# A nanobody on the AIG1-type G domain-containing protein from Percomorphaceae

Target, the AIG1-type G domain-containing protein from Percomorphaceae (possibly one domain of it): TVKISVVTSGQTFGAHDELLNQLGRKLELLQTDRDRSSVTMLFCPITSRVGSDVEAAMSNLSGTGDQNVILVLMHHTRDPSYSTAGTDWADVYPNVISSVHVLFHESVPGLLTCSQNNMAVDQMLRKL

Starting binder, a nanobody of 120 residues: QVQLQESGGGLVQPGGSLRLSCAASGSTYDLDVMGWYRQDPGKGRELVALIITPTKTHYAGSVKGRFTISRDNAKNTVYLEMSSLKPEDTAVYYCNALADIGPGLIERFWGQGTQVTVSS

Co-folded model of the target and the binder:
């Protein structure tokens, strides 16, 4: 059983819940408050520039300075071939243990069906 | 396509200084996160410094206080001012940029690298 807390920095249209459901099919996840969790999952929808959106999300995550964070960058696109190559934010923020990228769109229930989302789920499973 | 061209590498004695430059060309894409990585033979690339936002930078612990990253947005050029160089700073230095290259596409670009050698 993995105790997690869930934080969103913007509107995900239910996409982060679908990601949690997919993880829950492979792991026992228990959502708790941040004080009782071992990992915070920070869902960061990208609405402008990646650097600015990530900095803002991390700055607003107060009171958890030593908490392990999985940073989930959520790219709002209908294009399932959208490239998510980018900075490894674990190199930048000492409390980030993994950064992953997923694709979602408000017009598509849950997450887009694409290899990037499958790889993101696998990456998170290896860290949880 | 975005192309990144590094310059300014070379041989320098311990305690010396170098200034690396990385010019971005070949595209009108807005560049987002830009920075420098370095690589020893047989190892992966290690982060050296990033410009995350116009007002936020990050440095690896091993170079903090000795290296300074800056950017000239008008020239699409990023610089790495290296001082108090040590033999362990010897590596190939790579420029890196994140760019929005089309609708729904973000891509990471690398330069070809410039050798920095610190030895007496």
């Amino acid at each position: 059983t993995v105790k997690i807390s869930v934080v969103t920095s913007g509107q995900t249209f239910g996409a982060h819940d679908e990601l949690l459901n997919q993880l829950g099919r492979k792991l026992e996840l228990l959502q708790t408050d941040r004080d009782r969790s071992s990992v915070t999952m920070l869902f960061c929808p990208i609405t402008s520039r990646v650097g600015s959106d990530v900095e803002a999300a991390m700055s607003n995550l107060s009171g958890t300075g030593d908490q392990n964070v999985i940073l989930v960058l959520m790219h709002h696109t209908r294009d399932p071939s959208y490239s998510t190559a980018g900075t490894d934010w674990a190199d930048v923020y000492p409390n980030v243990i993994s950064s992953v990228h997923v694709l979602f769109h408000e017009s598509v229930p849950g997450l887009l069906t694409c290899s990037q989302n499958n790889m993101a789920v696998d990456q998170m499973l290896r860290k949880l | 396509q975005v192309q990144l061209q590094e310059s300014g590498g070379g041989l320098v004695q311990p305690g010396g200084s170098l200034r690396l430059s990385c010019a971005a060309s070949g595209s009108t894409y807005d560049l987002d996160v830009m920075g420098w990585y370095r690589q020893d033979p047989g190892k992966g690339r290690e982060l050296v410094a990033l410009i995350i936002t116009p007002t936020k930078t990050h440095y690896a612990g091993s170079v903090k206080g000795r290296f300074t990253i800056s950017r000239d947005n008008a020239k699409n050029t990023v610089y790495l001012e290296m001082s108090s160089l040590k033999p362990e700073d010897t590596a190939v230095y790579y420029c890196n940029a994140l760019a929005d290259i089309g609708p729904g596409l973000i891509e990471r670009f690398w330069g070809q690298g410039t050798q920095v050698t610190v030895s007496s």

Binder residues are numbered sequentially along the chain shown, not by an antibody scheme. Every structure and every effect described here was computed, not measured: each reported effect rests on how a structure prediction model rated the interface. Whether any of these designs really binds is unknown.

In the starting model, the nanobody met the target with all three of its CDR loops. The site included two helical stretches of the target, one around V50, G51, S52 and E55 and the other around W89, D91 and V92, together with loop residues R49, Y82, A85 and G86. From CDR1, D32 packed on target R49 and V50 and its side chain hydrogen-bonded to the backbone of V50 and G51, while V33 lay against W89. From CDR2, I52 packed on G51 and W89, T53 on S52 and E55, and K56 on E55; H58 packed on V92 and hydrogen-bonded to the backbone of D91. CDR3 supplied L98, L105 and I106 around V50 and Y82, and R108 beside A85 and G86.

Each variant below carried one replacement in the parent sequence, meaning the best-rated design at that point. A replacement was kept only if it was predicted to improve on that parent.

1. The first variant carried P103→R, in CDR3 of the binder. Set against the parent sequence, it was predicted to be the better binder, and the replacement was kept. P103 had made no steady contact with the target. R103 came only marginally close to target I46, T47 and H76. Nearby, binder L105 gained packing on T77, while I106 lost its packing on Y82. The new side chain is long and charged, yet it formed no firm contact, so the contacts alone do not account for the gain.

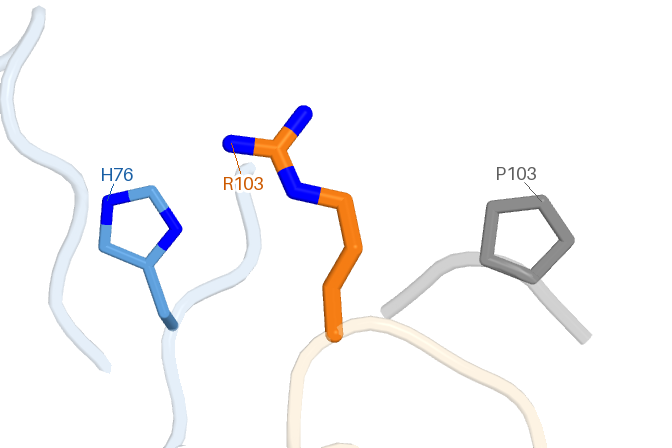
The P103→R replacement near target H76, with the old side chain in gray, the new one in orange and the target in blue. Dashes in these pictures mark polar contacts in a single prediction; the text counts only contacts that most of the models share.

2. The next variant carried L105→T, also in CDR3. Applied to this binder, the replacement was predicted to be detrimental to binding, and the parent sequence stood. L105 had packed on target H75, T77 and Y82; T105 kept only Y82. Binder L98 gained packing on V50, which evidently did not compensate. The likely reason is that threonine, smaller and more polar than leucine, offered less greasy surface to this part of the target.

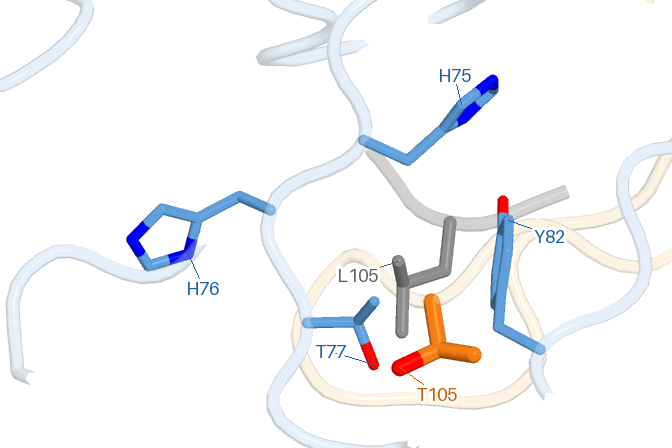
The L105→T replacement beside target H75, H76, T77 and Y82.

3. I106→L altered the neighboring CDR3 position. According to the prediction, it made the binder worse at holding the target, and it was not kept. I106 had packed on target V50 and H75, and its backbone had hydrogen-bonded to Y82. L106 retained V50 and the backbone hydrogen bond, exchanged H75 for packing on Y82, and was accompanied by new packing of L98 on V50. Leucine and isoleucine are equally greasy and differ only in shape. With contacts so nearly balanced, the interface does not clearly explain the loss.

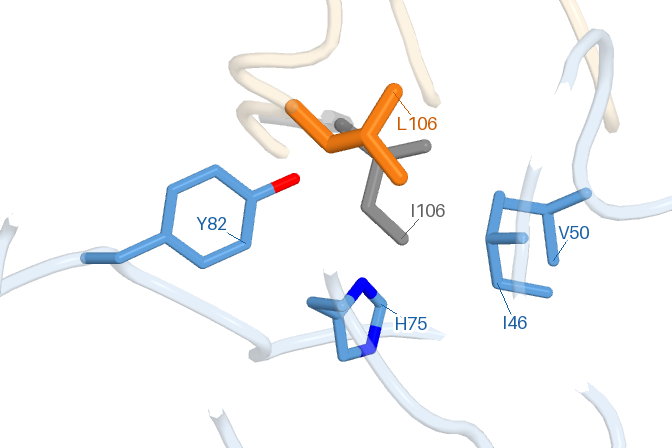
The I106→L replacement beside target I46, V50, H75 and Y82.

4. V33→S moved attention to CDR1. In the presence of this replacement, predicted binding appeared severely diminished, and the parent sequence was retained. V33 had packed on target W89, a large aromatic residue. The model gave no reliable placement for S33, so its new contacts cannot be described. Serine is small and polar, and probably made a poor partner for the tryptophan.

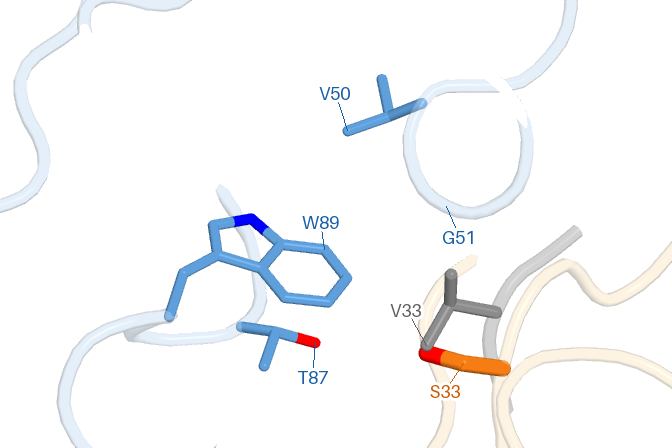
The V33→S replacement beside target V50, G51, T87 and W89.

5. V33→I tested a greasy side chain at the same position. Introducing it was predicted to give much looser binding, and it was set aside. I33 still packed on target W89 and even added G51, so lost contact cannot be the explanation. Isoleucine is slightly larger than valine; the space here may be too tight for the extra bulk, though the contacts do not prove it.

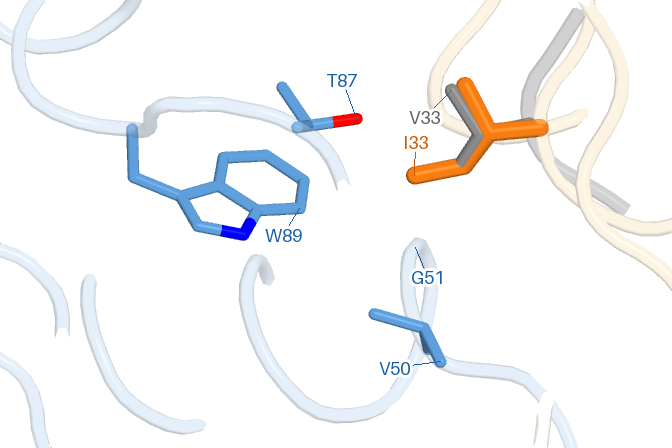
The V33→I replacement beside target V50, G51, T87 and W89.

6. T53→A shortened a CDR2 side chain. The prediction placed this variant far behind the parent sequence, which remained unchanged. T53 had touched target G51, S52 and E55 only lightly in the parent model. A53 could not be placed with confidence. Alanine lacks threonine's hydroxyl group, and the loss of that polar group beside S52 and E55 may have mattered. Even so, the size of the drop exceeds what such light contacts would suggest.

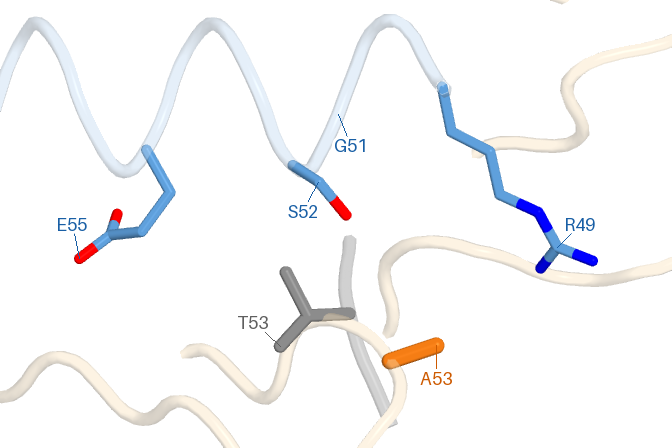
The T53→A replacement beside target R49, G51, S52 and E55.

7. V33→F returned to the CDR1 position facing W89, now with an aromatic side chain. Compared with the parent sequence, the variant was predicted to be far worse, and V33 was retained. The parent valine had packed on target W89, whereas the position of F33 was not reliably modeled. Aromatic character might have been expected to suit a tryptophan, but phenylalanine is much bulkier than valine, and its size was probably the difficulty.

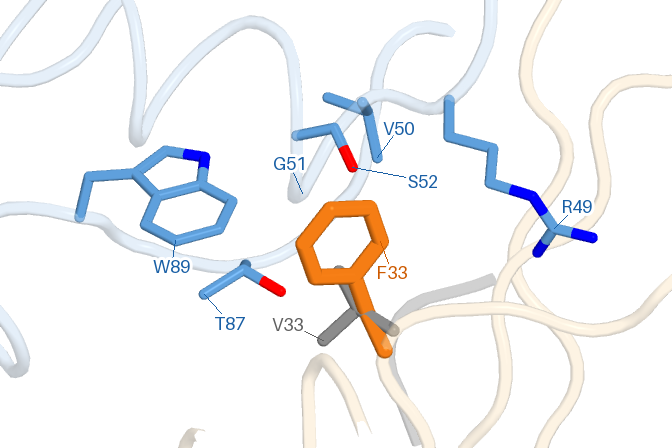
The V33→F replacement beside target R49, V50, G51, S52, T87 and W89.

8. D32→H replaced an acidic CDR1 residue. Applied to this binder, it was predicted to be strongly detrimental to binding the target, and it was rejected. The D32 side chain had hydrogen-bonded to the backbone of target V50 and G51 and had packed on R49 and V50. H32 had no dependable modeled position. Histidine lacks aspartate's negative charge, which probably suited the neighborhood of the positively charged R49.

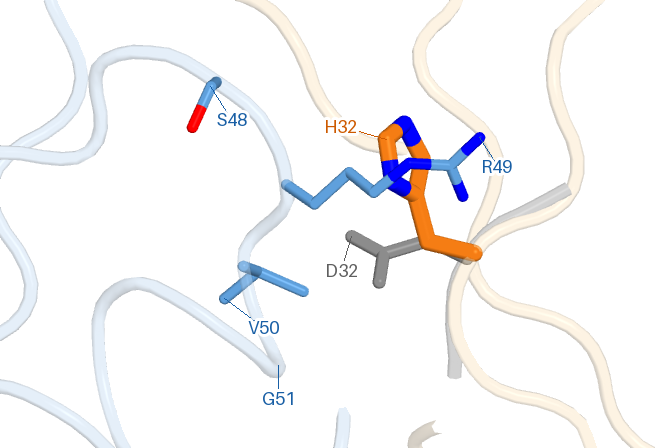
The D32→H replacement beside target S48, R49, V50 and G51.

9. D32→E kept the negative charge but lengthened the side chain. According to the prediction, it made the binder much worse at holding the target, and D32 stayed. The parent contacts were those just described, to R49, V50 and G51; those of E32 could not be assigned with confidence. Since the acid was preserved, charge alone cannot have been sufficient. The shorter reach of aspartate was probably important too.

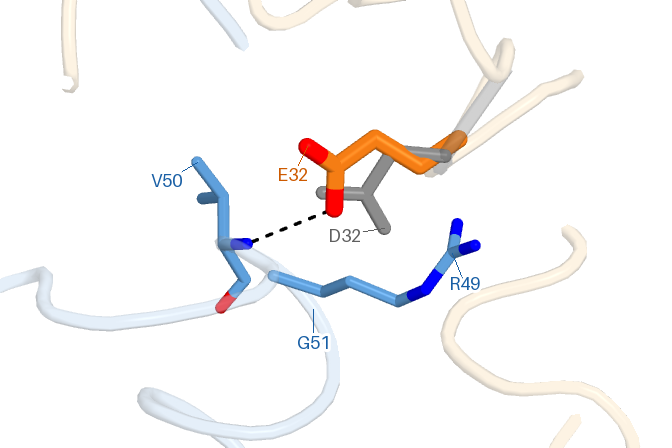
The D32→E replacement beside target R49, V50 and G51.

10. T53→G removed the CDR2 side chain altogether. In its presence, predicted binding appeared greatly diminished, and the parent sequence was unchanged. T53 had lightly touched target G51, S52 and E55, and G53 was not placed reliably. Glycine offers neither the hydroxyl nor the methyl group of threonine, and it also makes a loop more flexible. Either could have contributed, and the contacts do not separate them.

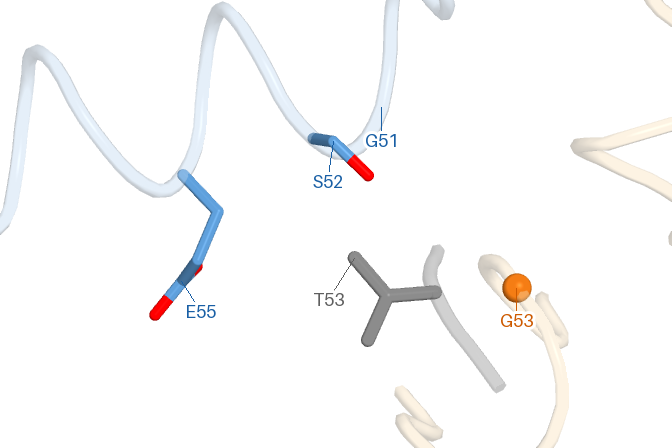
The T53→G replacement beside target G51, S52 and E55.

11. I52→V trimmed a greasy CDR2 residue. Introducing it was predicted to give far looser binding, so I52 was retained. That isoleucine had packed on target G51 and W89, while V52 lacked a trustworthy modeled position. Valine is also greasy but smaller, and probably filled the space beside the tryptophan less well.

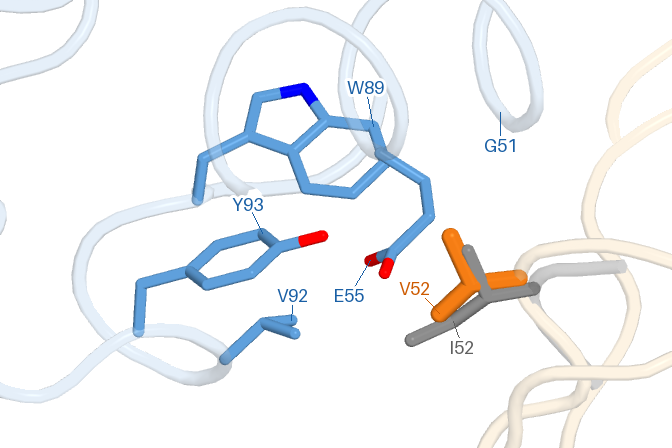
The I52→V replacement beside target G51, E55, W89, V92 and Y93.

12. I106→V made a similar reduction in CDR3. The prediction put this variant ahead of the parent sequence, and V106 was carried forward. I106 had packed on target V50 and H75, with a backbone hydrogen bond to Y82. V106 kept V50 and the hydrogen bond but gave up H75. A smaller greasy side chain may have fitted better here, although the contact list, which only shrank, does not show why.

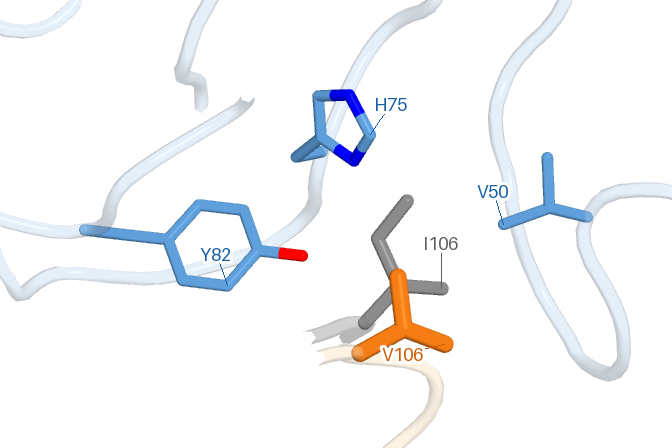
The I106→V replacement beside target V50, H75 and Y82.

13. L105→W placed a large aromatic residue in CDR3. Against the parent sequence, the variant was predicted to be far worse, and it was not kept. L105 had packed on target T77 and Y82. W105 kept Y82 but exchanged T77 for D79, and the backbone of binder G104 gained a hydrogen bond to Y82. These gains did not rescue the prediction; tryptophan was probably too bulky for the place leucine had occupied.

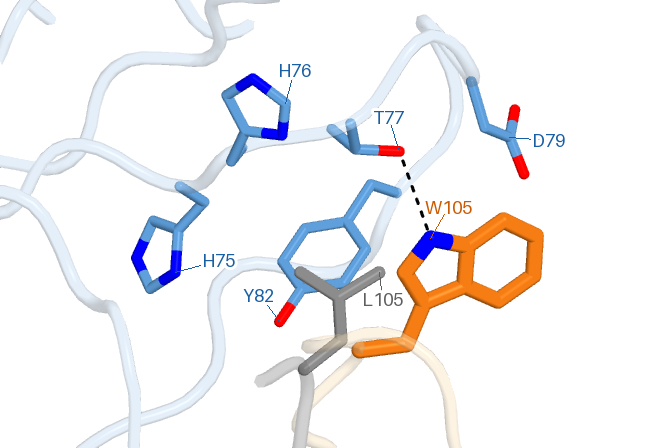
The L105→W replacement beside target H75, H76, T77, D79 and Y82.

14. L105→D put a negative charge at the same position. Applied to this binder, it was predicted to be highly detrimental to binding, and L105 remained. Packing on target T77 and Y82 gave way to side-chain hydrogen bonds with T87 and with the backbone of G86 and T87. The binder also shifted on the target. D32 gained a salt bridge with R49, but V33 lost W89, I52 lost G51 and K56 lost E55. Exchanging a greasy residue for a charged one probably cost more than the new polar contacts returned.

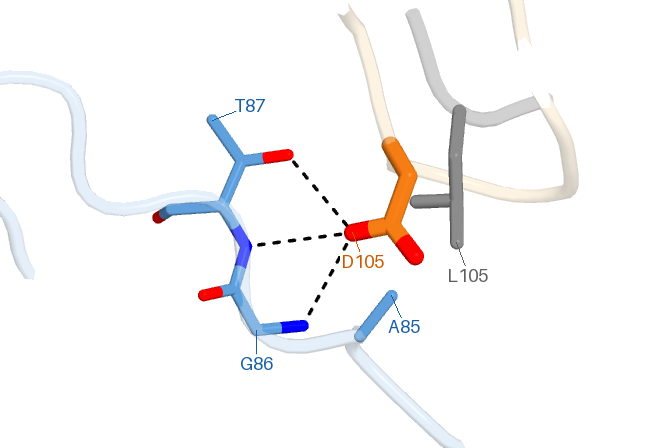
The L105→D replacement beside target A85, G86 and T87.

15. R108→S shortened a charged CDR3 side chain. According to the prediction, it made the binder better at holding the target, and S108 was carried forward. R108 had packed on target A85 and G86 and hydrogen-bonded to the backbone of G86. S108 merely grazed those two residues, and the salt bridge between binder K56 and target E55 was lost as well. The improvement therefore came despite fewer contacts, and the interface does not explain it.

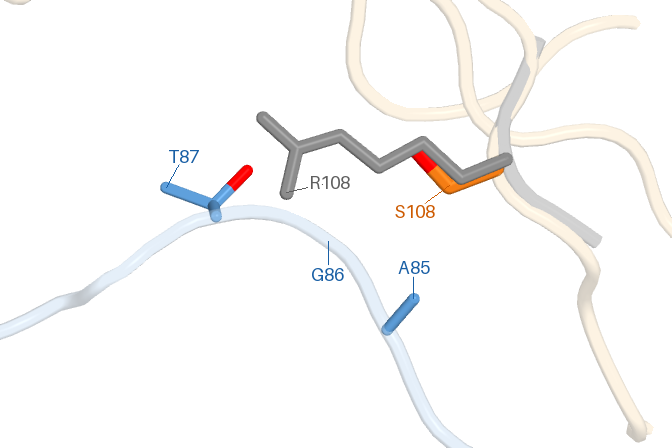
The R108→S replacement beside target A85, G86 and T87.

The best design overall was this variant, which combined P103→R, I106→V and R108→S and was predicted to be far better than the starting binder: QVQLQESGGGLVQPGGSLRLSCAASGSTYDLDVMGWYRQDPGKGRELVALIITPTKTHYAGSVKGRFTISRDNAKNTVYLEMSSLKPEDTAVYYCNALADIGRGLVESFWGQGTQVTVSS

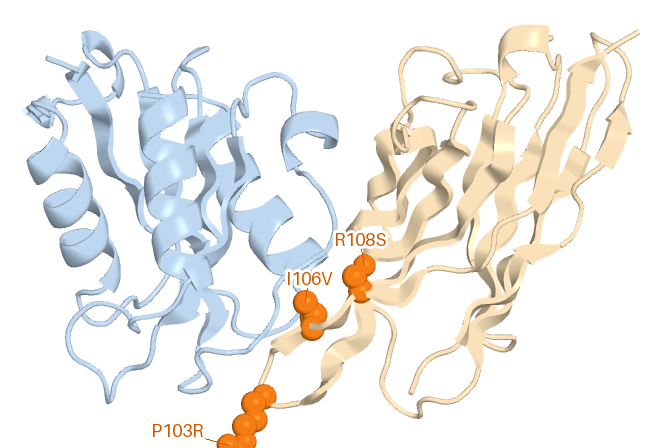
The whole final complex, with the target in pale blue, the binder in pale orange and the side chains that differ from the start as orange spheres.

What this target wants from a binder, as far as the predictions show, is a close fit by a few modest side chains. Toward target R49, V50 and G51, they favor aspartate at position 32: neither histidine nor the longer glutamate replaced it. Beside W89, they favor valine at 33, with serine, isoleucine and phenylalanine all far worse, and isoleucine at 52 rather than valine. Near S52 and E55, they favor threonine at 53 over alanine or glycine, despite its light contacts.

In CDR3, the predictions favor leucine at 105, packed near T77 and Y82; threonine was worse, and tryptophan and aspartate were much worse. At 106, beside V50, they favor valine over isoleucine, and isoleucine over leucine. Arginine at 103 and serine at 108 were also favored, but their contacts were slight and the reasons remain open. Binder residues L31, L98 and H58 also touched the target in the final model, but none was varied, so their importance is untested.

The predictions advise against adding bulk at 33 or 105, removing the side chain at 53, and placing polar or charged groups where V33 and L105 pack. They also caution against counting contacts: I33 gained one and was rated far worse, while S108 lost several and was rated better.